Side chain choices for a minibinder against YcgZ

The chemical problem at this site is how to cover a hydrophobic helical surface while also suiting the charged side chains and loop backbone around it. The target is YcgZ, a two-component-system connector protein from Enterobacterales, and the binder is an 85-residue minibinder. All structures and binding effects here come from computational prediction, with none measured in the lab.

Target sequence: MRQNKHDGLSPETSPSLYTQGFSKEETMGRVVVEILEAGRNLNRKALCSKLLNRVESAGSEEEEKHYMKLIRLVLERDS

Starting binder: HMTKKERMEAIFKLLERVLREMKINIDGLFKEAKSEEEKKDVRELMGFVYPGIKEVIKKAPITEKDKEELIKLLRKVFKEVLEAN

Backbone model:
């Protein structure tokens, strides 16, 4: 039963070690808001750029891994 | 020094503006798409965007009434984009 609060589809449950339960959805949403607030175009490149900035500024290895996993998700395509 | 009410109103207005900018942005992406593969890429991007923005709205420090309004706007925006493209 992995389909609880955080939608256990793909992301590791490691993000639950962060406060506020950083899900892949919440992180992606916050990144989208940042891009649009700045008046920038929304695309995969912008998403990855923002996520990379968060990797560089991460305060822990767990936070860093969280952002790196999201970068992989954005770059991977179901083909 | 902002009151709690003023902060909530500012956050609501920020998210409302973000949703409107999002529509303009995604409409633009569809207009620039030159192939069905590129249009598919835009639709896949929407798959990351919609659940993400919905979660941000749900967790925003605003009233439940304001969340309902923003979720309604979010659905309207996505419906309009998909109907046009």
């Amino acid at each position: 039963m992995r389909q609880n609060k955080h939608d256990g589809l793909s992301p590791e449950t490691s993000p639950s070690l962060y406060t506020q339960g950083f899900s892949k959805e919440e992180t992606m949403g916050r990144v989208v808001v940042e891009i649009l607030e700045a008046g920038r175009n929304l695309n995969r490149k912008a998403l990855c750029s923002k996520l990379l900035n968060r990797v560089e500024s991460a305060g822990s290895e767990e936070e860093e891994k969280h952002y790196m996993k999201l970068i992989r998700l954005v770059l991977e395509r179901d083909s | 020094h902002m009151t709690k009410k003023e902060r909530m109103e500012a956050i609501f207005k920020l998210l409302e503006r973000v949703l409107r900018e999002m529509k303009i942005n995604i409409d633009g992406l569809f207009k620039e798409a030159k192939s069905e593969e590129e249009k598919k890429d835009v639709r896949e991007l929407m798959g990351f965007v919609y659940p993400g923005i919905k979660e941000v709205i749900k967790k925003a420090p605003i009233t439940e009434k304001d969340k309902e309004e923003l979720i309604k706007l979010l659905r309207k925006v996505f419906k309009e984009v998909l109907e046009a493209n």

On the binder's first helix, Leu14, Val18 and Met22 cover target Val33, Leu36 and Glu37. On its second helix, Val49, Ile53 and Val56 lie against target Gly29, Arg30 and Val32, with salt bridges on either side. Every substitution is in the binder, and each candidate is built on and compared with the baseline, meaning the best design so far.

Applied together, asparagine 25 to leucine and glutamate 55 to histidine are predicted to be highly detrimental to binding. Binder Asn25, on the first helix, rests against target Leu36, Asn41 and Leu42 and hydrogen bonds to the Leu42 backbone. Binder Glu55, on the second helix, lies against target Glu25 and Glu26. The candidate cannot be placed reliably on the target. A leucine side chain cannot make that hydrogen bond, which is a plausible cause, but the pair does not separate the two effects. Neither is kept.

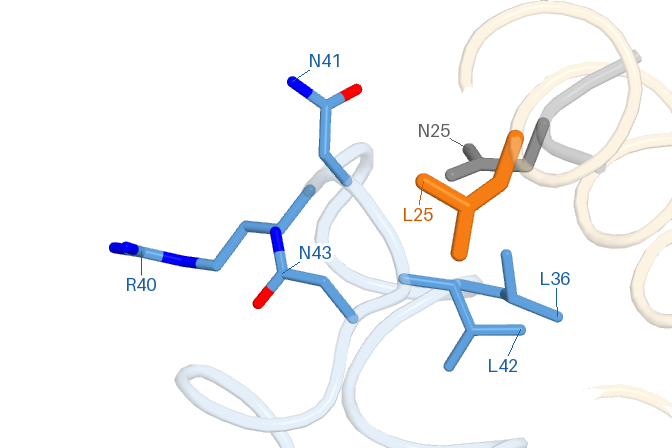
Asparagine 25 to leucine, overlaid on the baseline pose, with the old side chain in gray, the new one in orange and target Leu36, Asn41 and Leu42 in blue. Dashes in these pictures mark polar contacts in a single prediction; the text goes by what most predictions agree on, which may be fewer bonds.

Checked in silico, isoleucine 53 to methionine looks like a wash. Binder Ile53 contacts target Val32 from the second helix, and the longer, flexible methionine reaches target Val33 as well. Both suit a nonpolar patch, and the added reach brings no clear gain, so the baseline keeps isoleucine.

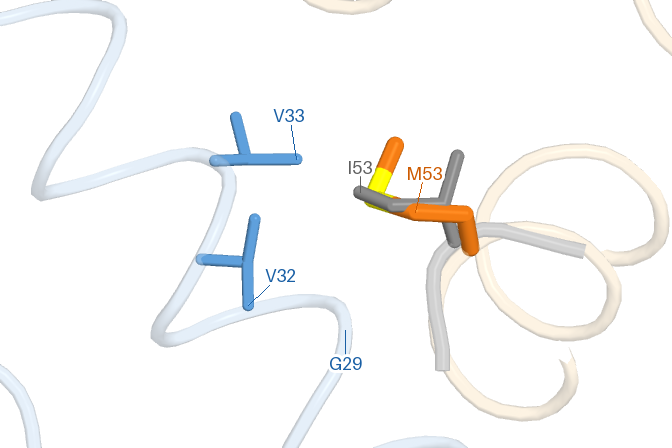
Isoleucine 53 to methionine beside target Gly29, Val32 and Val33.

For phenylalanine 48 to tyrosine with glutamate 55 to histidine, the predicted binding outlook is strongly negative. Binder Phe48, on the second helix, sits against target Leu73, while binder Glu55 meets the two target glutamates. No dependable bound structure emerges. Burying a hydroxyl beside leucine could be costly, but His55 appears in both poorly ranked pairs and could also be responsible. The baseline stands.

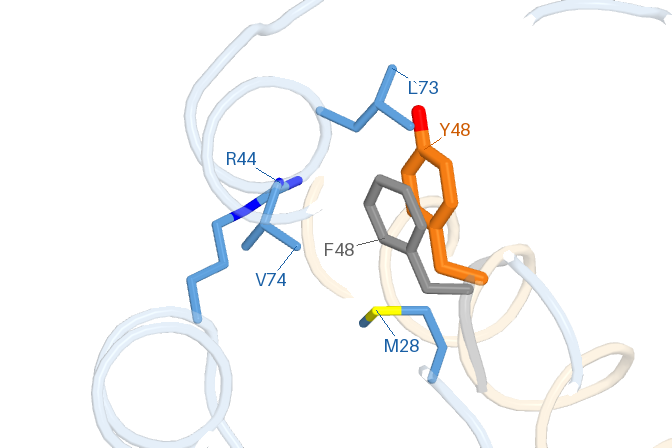
Phenylalanine 48 to tyrosine, overlaid on the baseline pose near target Met28, Arg44, Leu73 and Val74.

What leucine 45 to tyrosine does to modelled binding is reduce it sharply. Binder Leu45, on the second helix, fits against target loop residues Leu42 and Asn43. With tyrosine the binder's placement becomes uncertain, perhaps because a large ring with a polar tip fits poorly in leucine's space. Leucine stays.

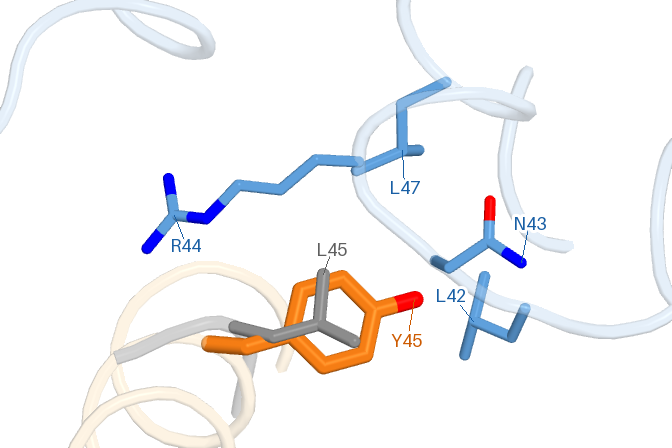
Leucine 45 to tyrosine, overlaid on the baseline pose near target Leu42, Asn43, Arg44 and Leu47.

Applied to this binder, glutamate 55 to valine is predicted to be beneficial. Binder Glu55 holds a negative charge against target Glu25 and Glu26, whereas valine is uncharged and contacts only Glu26. Relief of charge repulsion is the likely explanation, and it shows why losing a contact need not hurt. This candidate becomes the baseline.

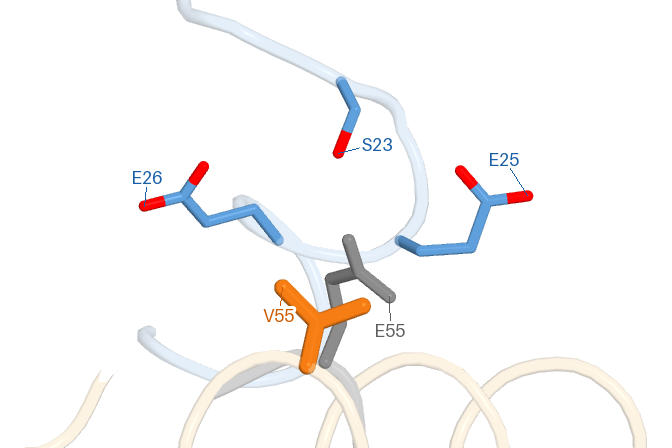
Glutamate 55 to valine beside target Ser23, Glu25 and Glu26.

Checked computationally, proline 51 to histidine looks like a major downgrade. In the baseline, binder Pro51 on the second helix touches target Glu25, and the histidine version has no trustworthy bound arrangement. That contact alone does not explain so large an effect, though proline may shape the helix in a way the interface needs. It is retained.

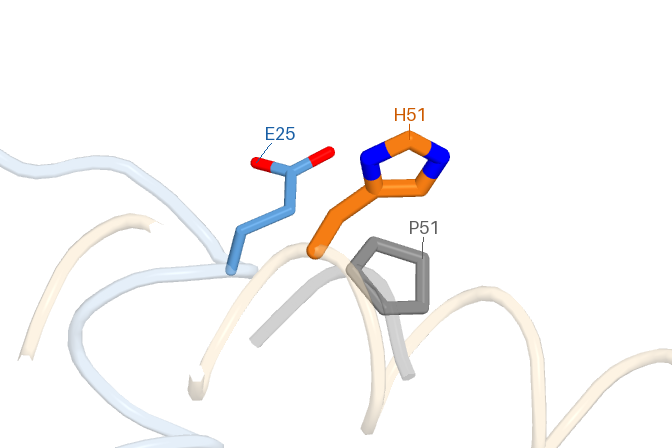
Proline 51 to histidine beside target Glu25.

The computed binding outlook for aspartate 41 to tyrosine is negative. Binder Asp41, on the second helix, has a salt bridge with target Arg77 and a backbone hydrogen bond with target Arg44. Tyrosine only grazes target Arg44 and Leu73. Elsewhere, binder Asn25 loses contact with target Leu36, and binder Glu44 is no longer close to the like-charged target Asp78. Losing the salt bridge probably outweighs that relief, and the baseline is unchanged.

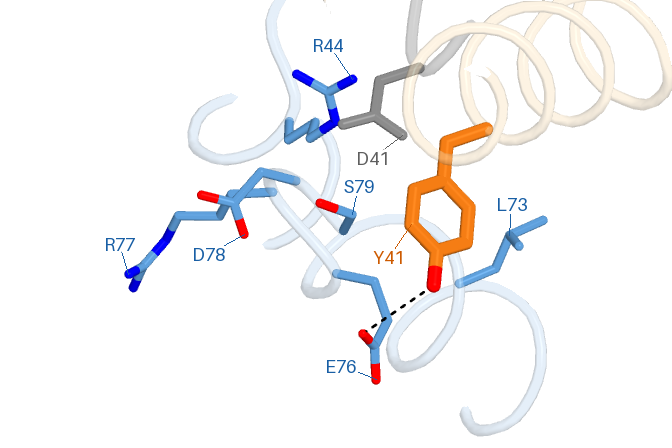
Aspartate 41 to tyrosine among target Arg44, Leu73, Arg77 and Asp78.

What asparagine 25 to isoleucine does to predicted binding is weaken it greatly. The candidate finds no reliable position on the target and is dropped. Isoleucine has no polar group to replace the amide's bond to the backbone of target Leu42. Since this substitution comes alone, it shows that position 25 is sensitive in its own right.

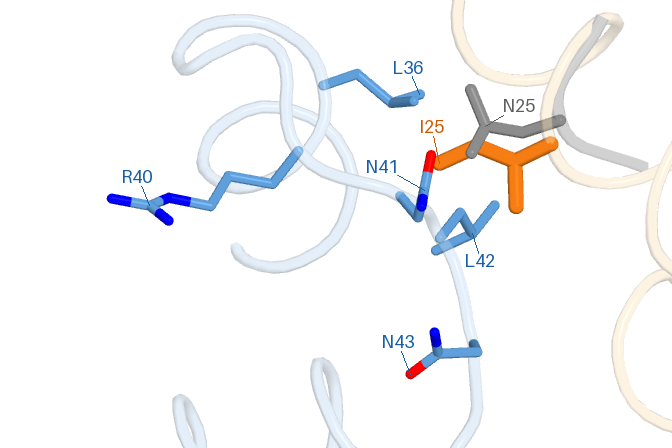
Asparagine 25 to isoleucine, overlaid on the baseline pose near target Leu36, Asn41 and Leu42.

Applied to the baseline, aspartate 41 to glutamine is predicted to be detrimental. Glutamine merely brushes target Arg44 and Arg77, without the earlier hydrogen bond or salt bridge, and binder Phe48 loses its contact with target Val74. With both an aromatic and a neutral amide falling short, the negative charge seems to be what matters, so aspartate stays.

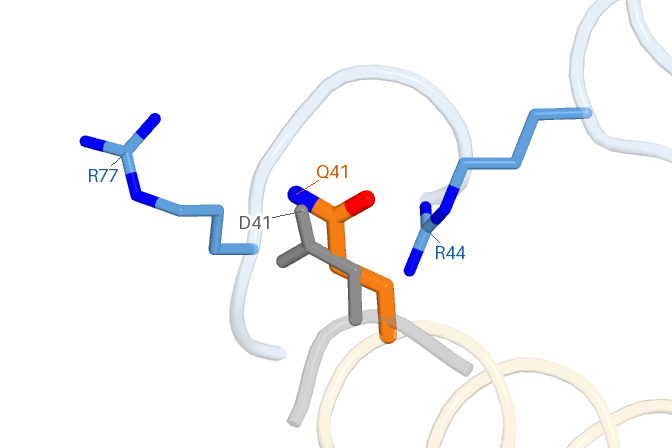
Aspartate 41 to glutamine beside target Arg44 and Arg77.

Tested in silico, leucine 45 to glutamate looks like a severe downgrade. Binder Leu45 makes only light contact with target Arg44 and Leu47 in this baseline, yet the candidate yields no convincing complex and is set aside. The nearby arginine might seem to invite an acid, but stripping water from a carboxylate may cost more than pairing returns. Together with the tyrosine result, this suggests a need for a moderately sized nonpolar side chain.

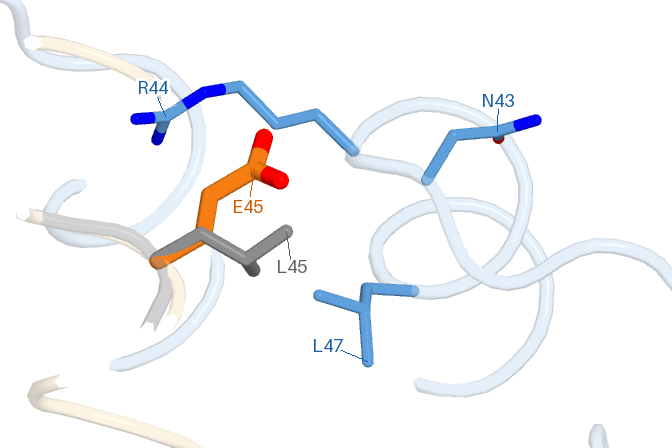
Leucine 45 to glutamate, overlaid on the baseline pose near target Asn43, Arg44 and Leu47.

For asparagine 25 to histidine, the modelled binding outlook is negative. Histidine keeps the contact with target Leu36, gives up target Asn41 and Leu42, and hydrogen bonds to the backbone of target Arg40 instead. Binder Glu44 also ceases to sit near target Asp78. The penalty is smaller than with isoleucine, possibly because another bond to the loop partly compensates. Asparagine remains.

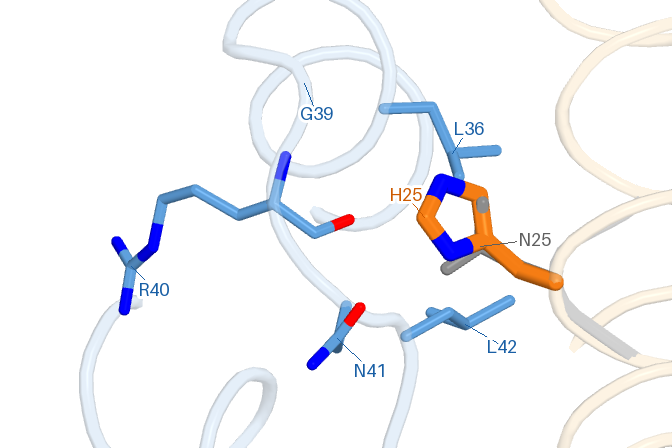
Asparagine 25 to histidine, with the old binder overlaid on the new pose near target Leu36, Arg40, Asn41 and Leu42.

What phenylalanine 48 to leucine does to predicted binding is improve it greatly. The ring presses against target Met28, Leu73 and Val74, whereas leucine only skims those residues and target Arg44. The contacts do not readily explain the gain, although a smaller side chain might let the helix settle more comfortably. Leu48 joins Val55 in the new baseline.

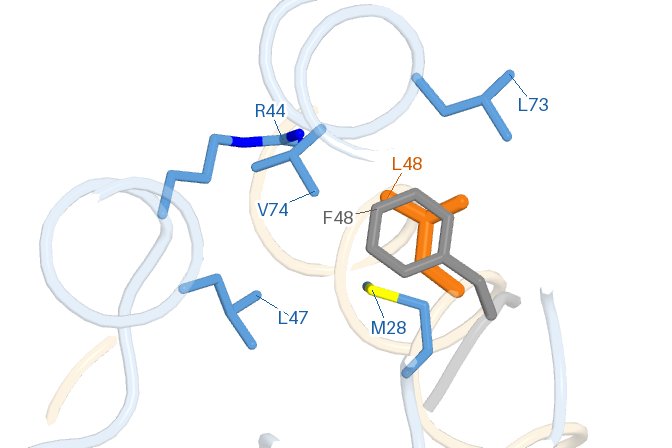
Phenylalanine 48 to leucine among target Met28, Arg44, Leu73 and Val74.

Applied to this binder, leucine 48 to valine is predicted to be very detrimental. Valine contacts target Met28 but no longer reaches target Arg44, Leu73 or Val74. It is shorter than leucine, and its branching next to the backbone suits helices less well. The position appears to have a preferred size and shape, between valine and phenylalanine, and leucine is kept.

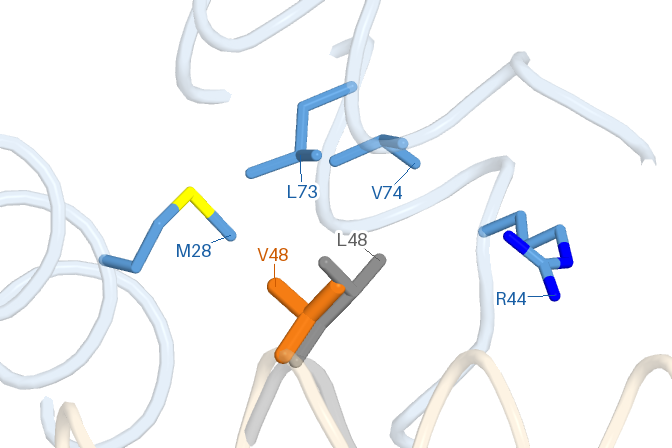
Leucine 48 to valine among target Met28, Arg44, Leu73 and Val74.

Checked in silico, lysine 40 to arginine looks about even. Either side chain, on the binder's second helix, makes only glancing contact with target Asp78 and Ser79. Preserving the charge at the edge of the interface presumably changes little, and the baseline keeps lysine.

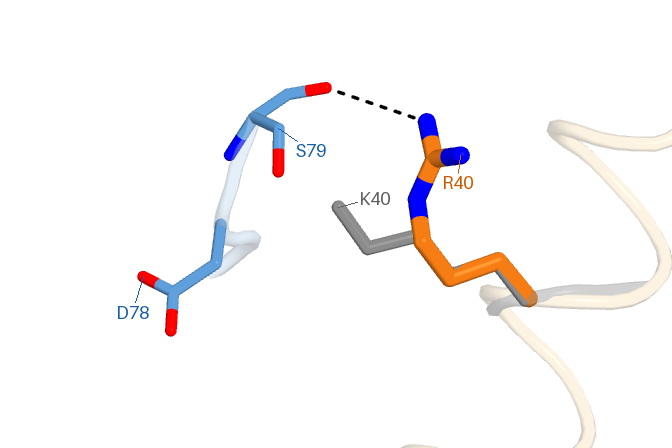
Lysine 40 to arginine beside target Asp78 and Ser79.

For glutamate 44 to histidine with isoleucine 53 to methionine, the predicted binding outlook is positive. Binder Glu44, on the second helix, pairs with target Arg44 and Arg77 in the starting design, but in this baseline it sits near the like-charged target Asp78. Histidine removes that negative charge and hydrogen bonds to the backbone of target Leu73 and Glu76. Methionine again extends the contact from target Val32 to Val33.

Other contacts shift too. Binder Leu29 now meets target Asn43, and binder Leu45 settles against target Leu47, while binder Asn25 leaves target Leu36. Binder Asp41 trades its backbone hydrogen bond with target Arg44 for packing against it, and loses its packing with target Arg77. The earlier neutral result for Met53 points toward His44, but histidine is not tested alone and the two may cooperate. Both enter the baseline.

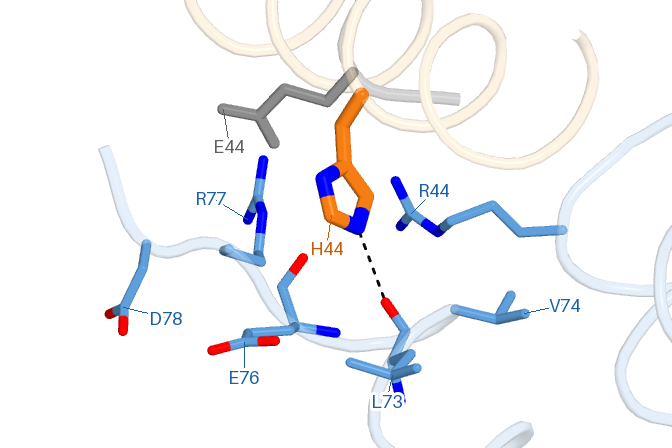
Glutamate 44 to histidine among target Arg44, Leu73, Glu76, Arg77 and Asp78.

What asparagine 25 to tyrosine does to computed binding is reduce it steeply. Tyrosine keeps target Asn41 and Leu42 and adds target Leu36 and Arg40, but the hydrogen bond to the Leu42 backbone disappears. Binder Asp41 also loses its packing against target Arg44. Broader contact apparently cannot replace a well-placed polar bond, so the baseline holds.

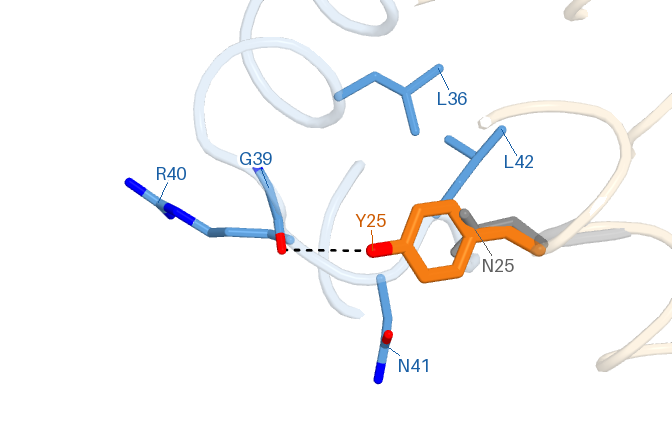
Asparagine 25 to tyrosine beside target Leu36, Arg40, Asn41 and Leu42.

The best design overall carries glutamate 44 to histidine, phenylalanine 48 to leucine, isoleucine 53 to methionine and glutamate 55 to valine. It is predicted to bind far better than the start, and its interface is modelled with confidence.

Final binder: HMTKKERMEAIFKLLERVLREMKINIDGLFKEAKSEEEKKDVRHLMGLVYPGMKVVIKKAPITEKDKEELIKLLRKVFKEVLEAN

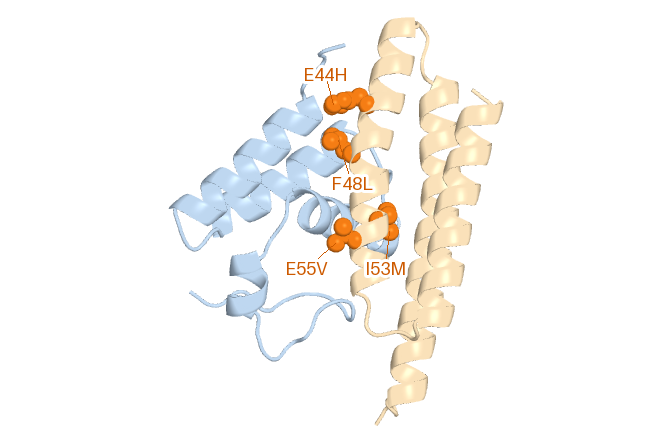
The whole final complex, with the target in pale blue, the binder in pale orange and the side chains that differ from the start as orange spheres.

Against this target, the predictions favor a nonpolar center, with binder Val18, Met22, Val49 and either methionine or isoleucine at 53 covering target Val32, Val33 and Leu36. They favor leucine at binder positions 45 and 48, and proline at 51. Around that center they prefer specific polar partners on the binder: Asn25 for the backbone of target Leu42, Asp41 for target Arg44 and Arg77, and, at least alongside Met53, His44 for the backbone of target Leu73 and Glu76. Near target Glu26, they favor uncharged valine at binder position 55, while binder Lys59 supplies a salt bridge.

On the same evidence, the things to avoid in the binder are an acid at 55, loss of the negative charge at 41, hydrophobic or ring side chains at 25, tyrosine or glutamate at 45, histidine at 51, and a side chain at 48 as short as valine or as bulky as phenylalanine.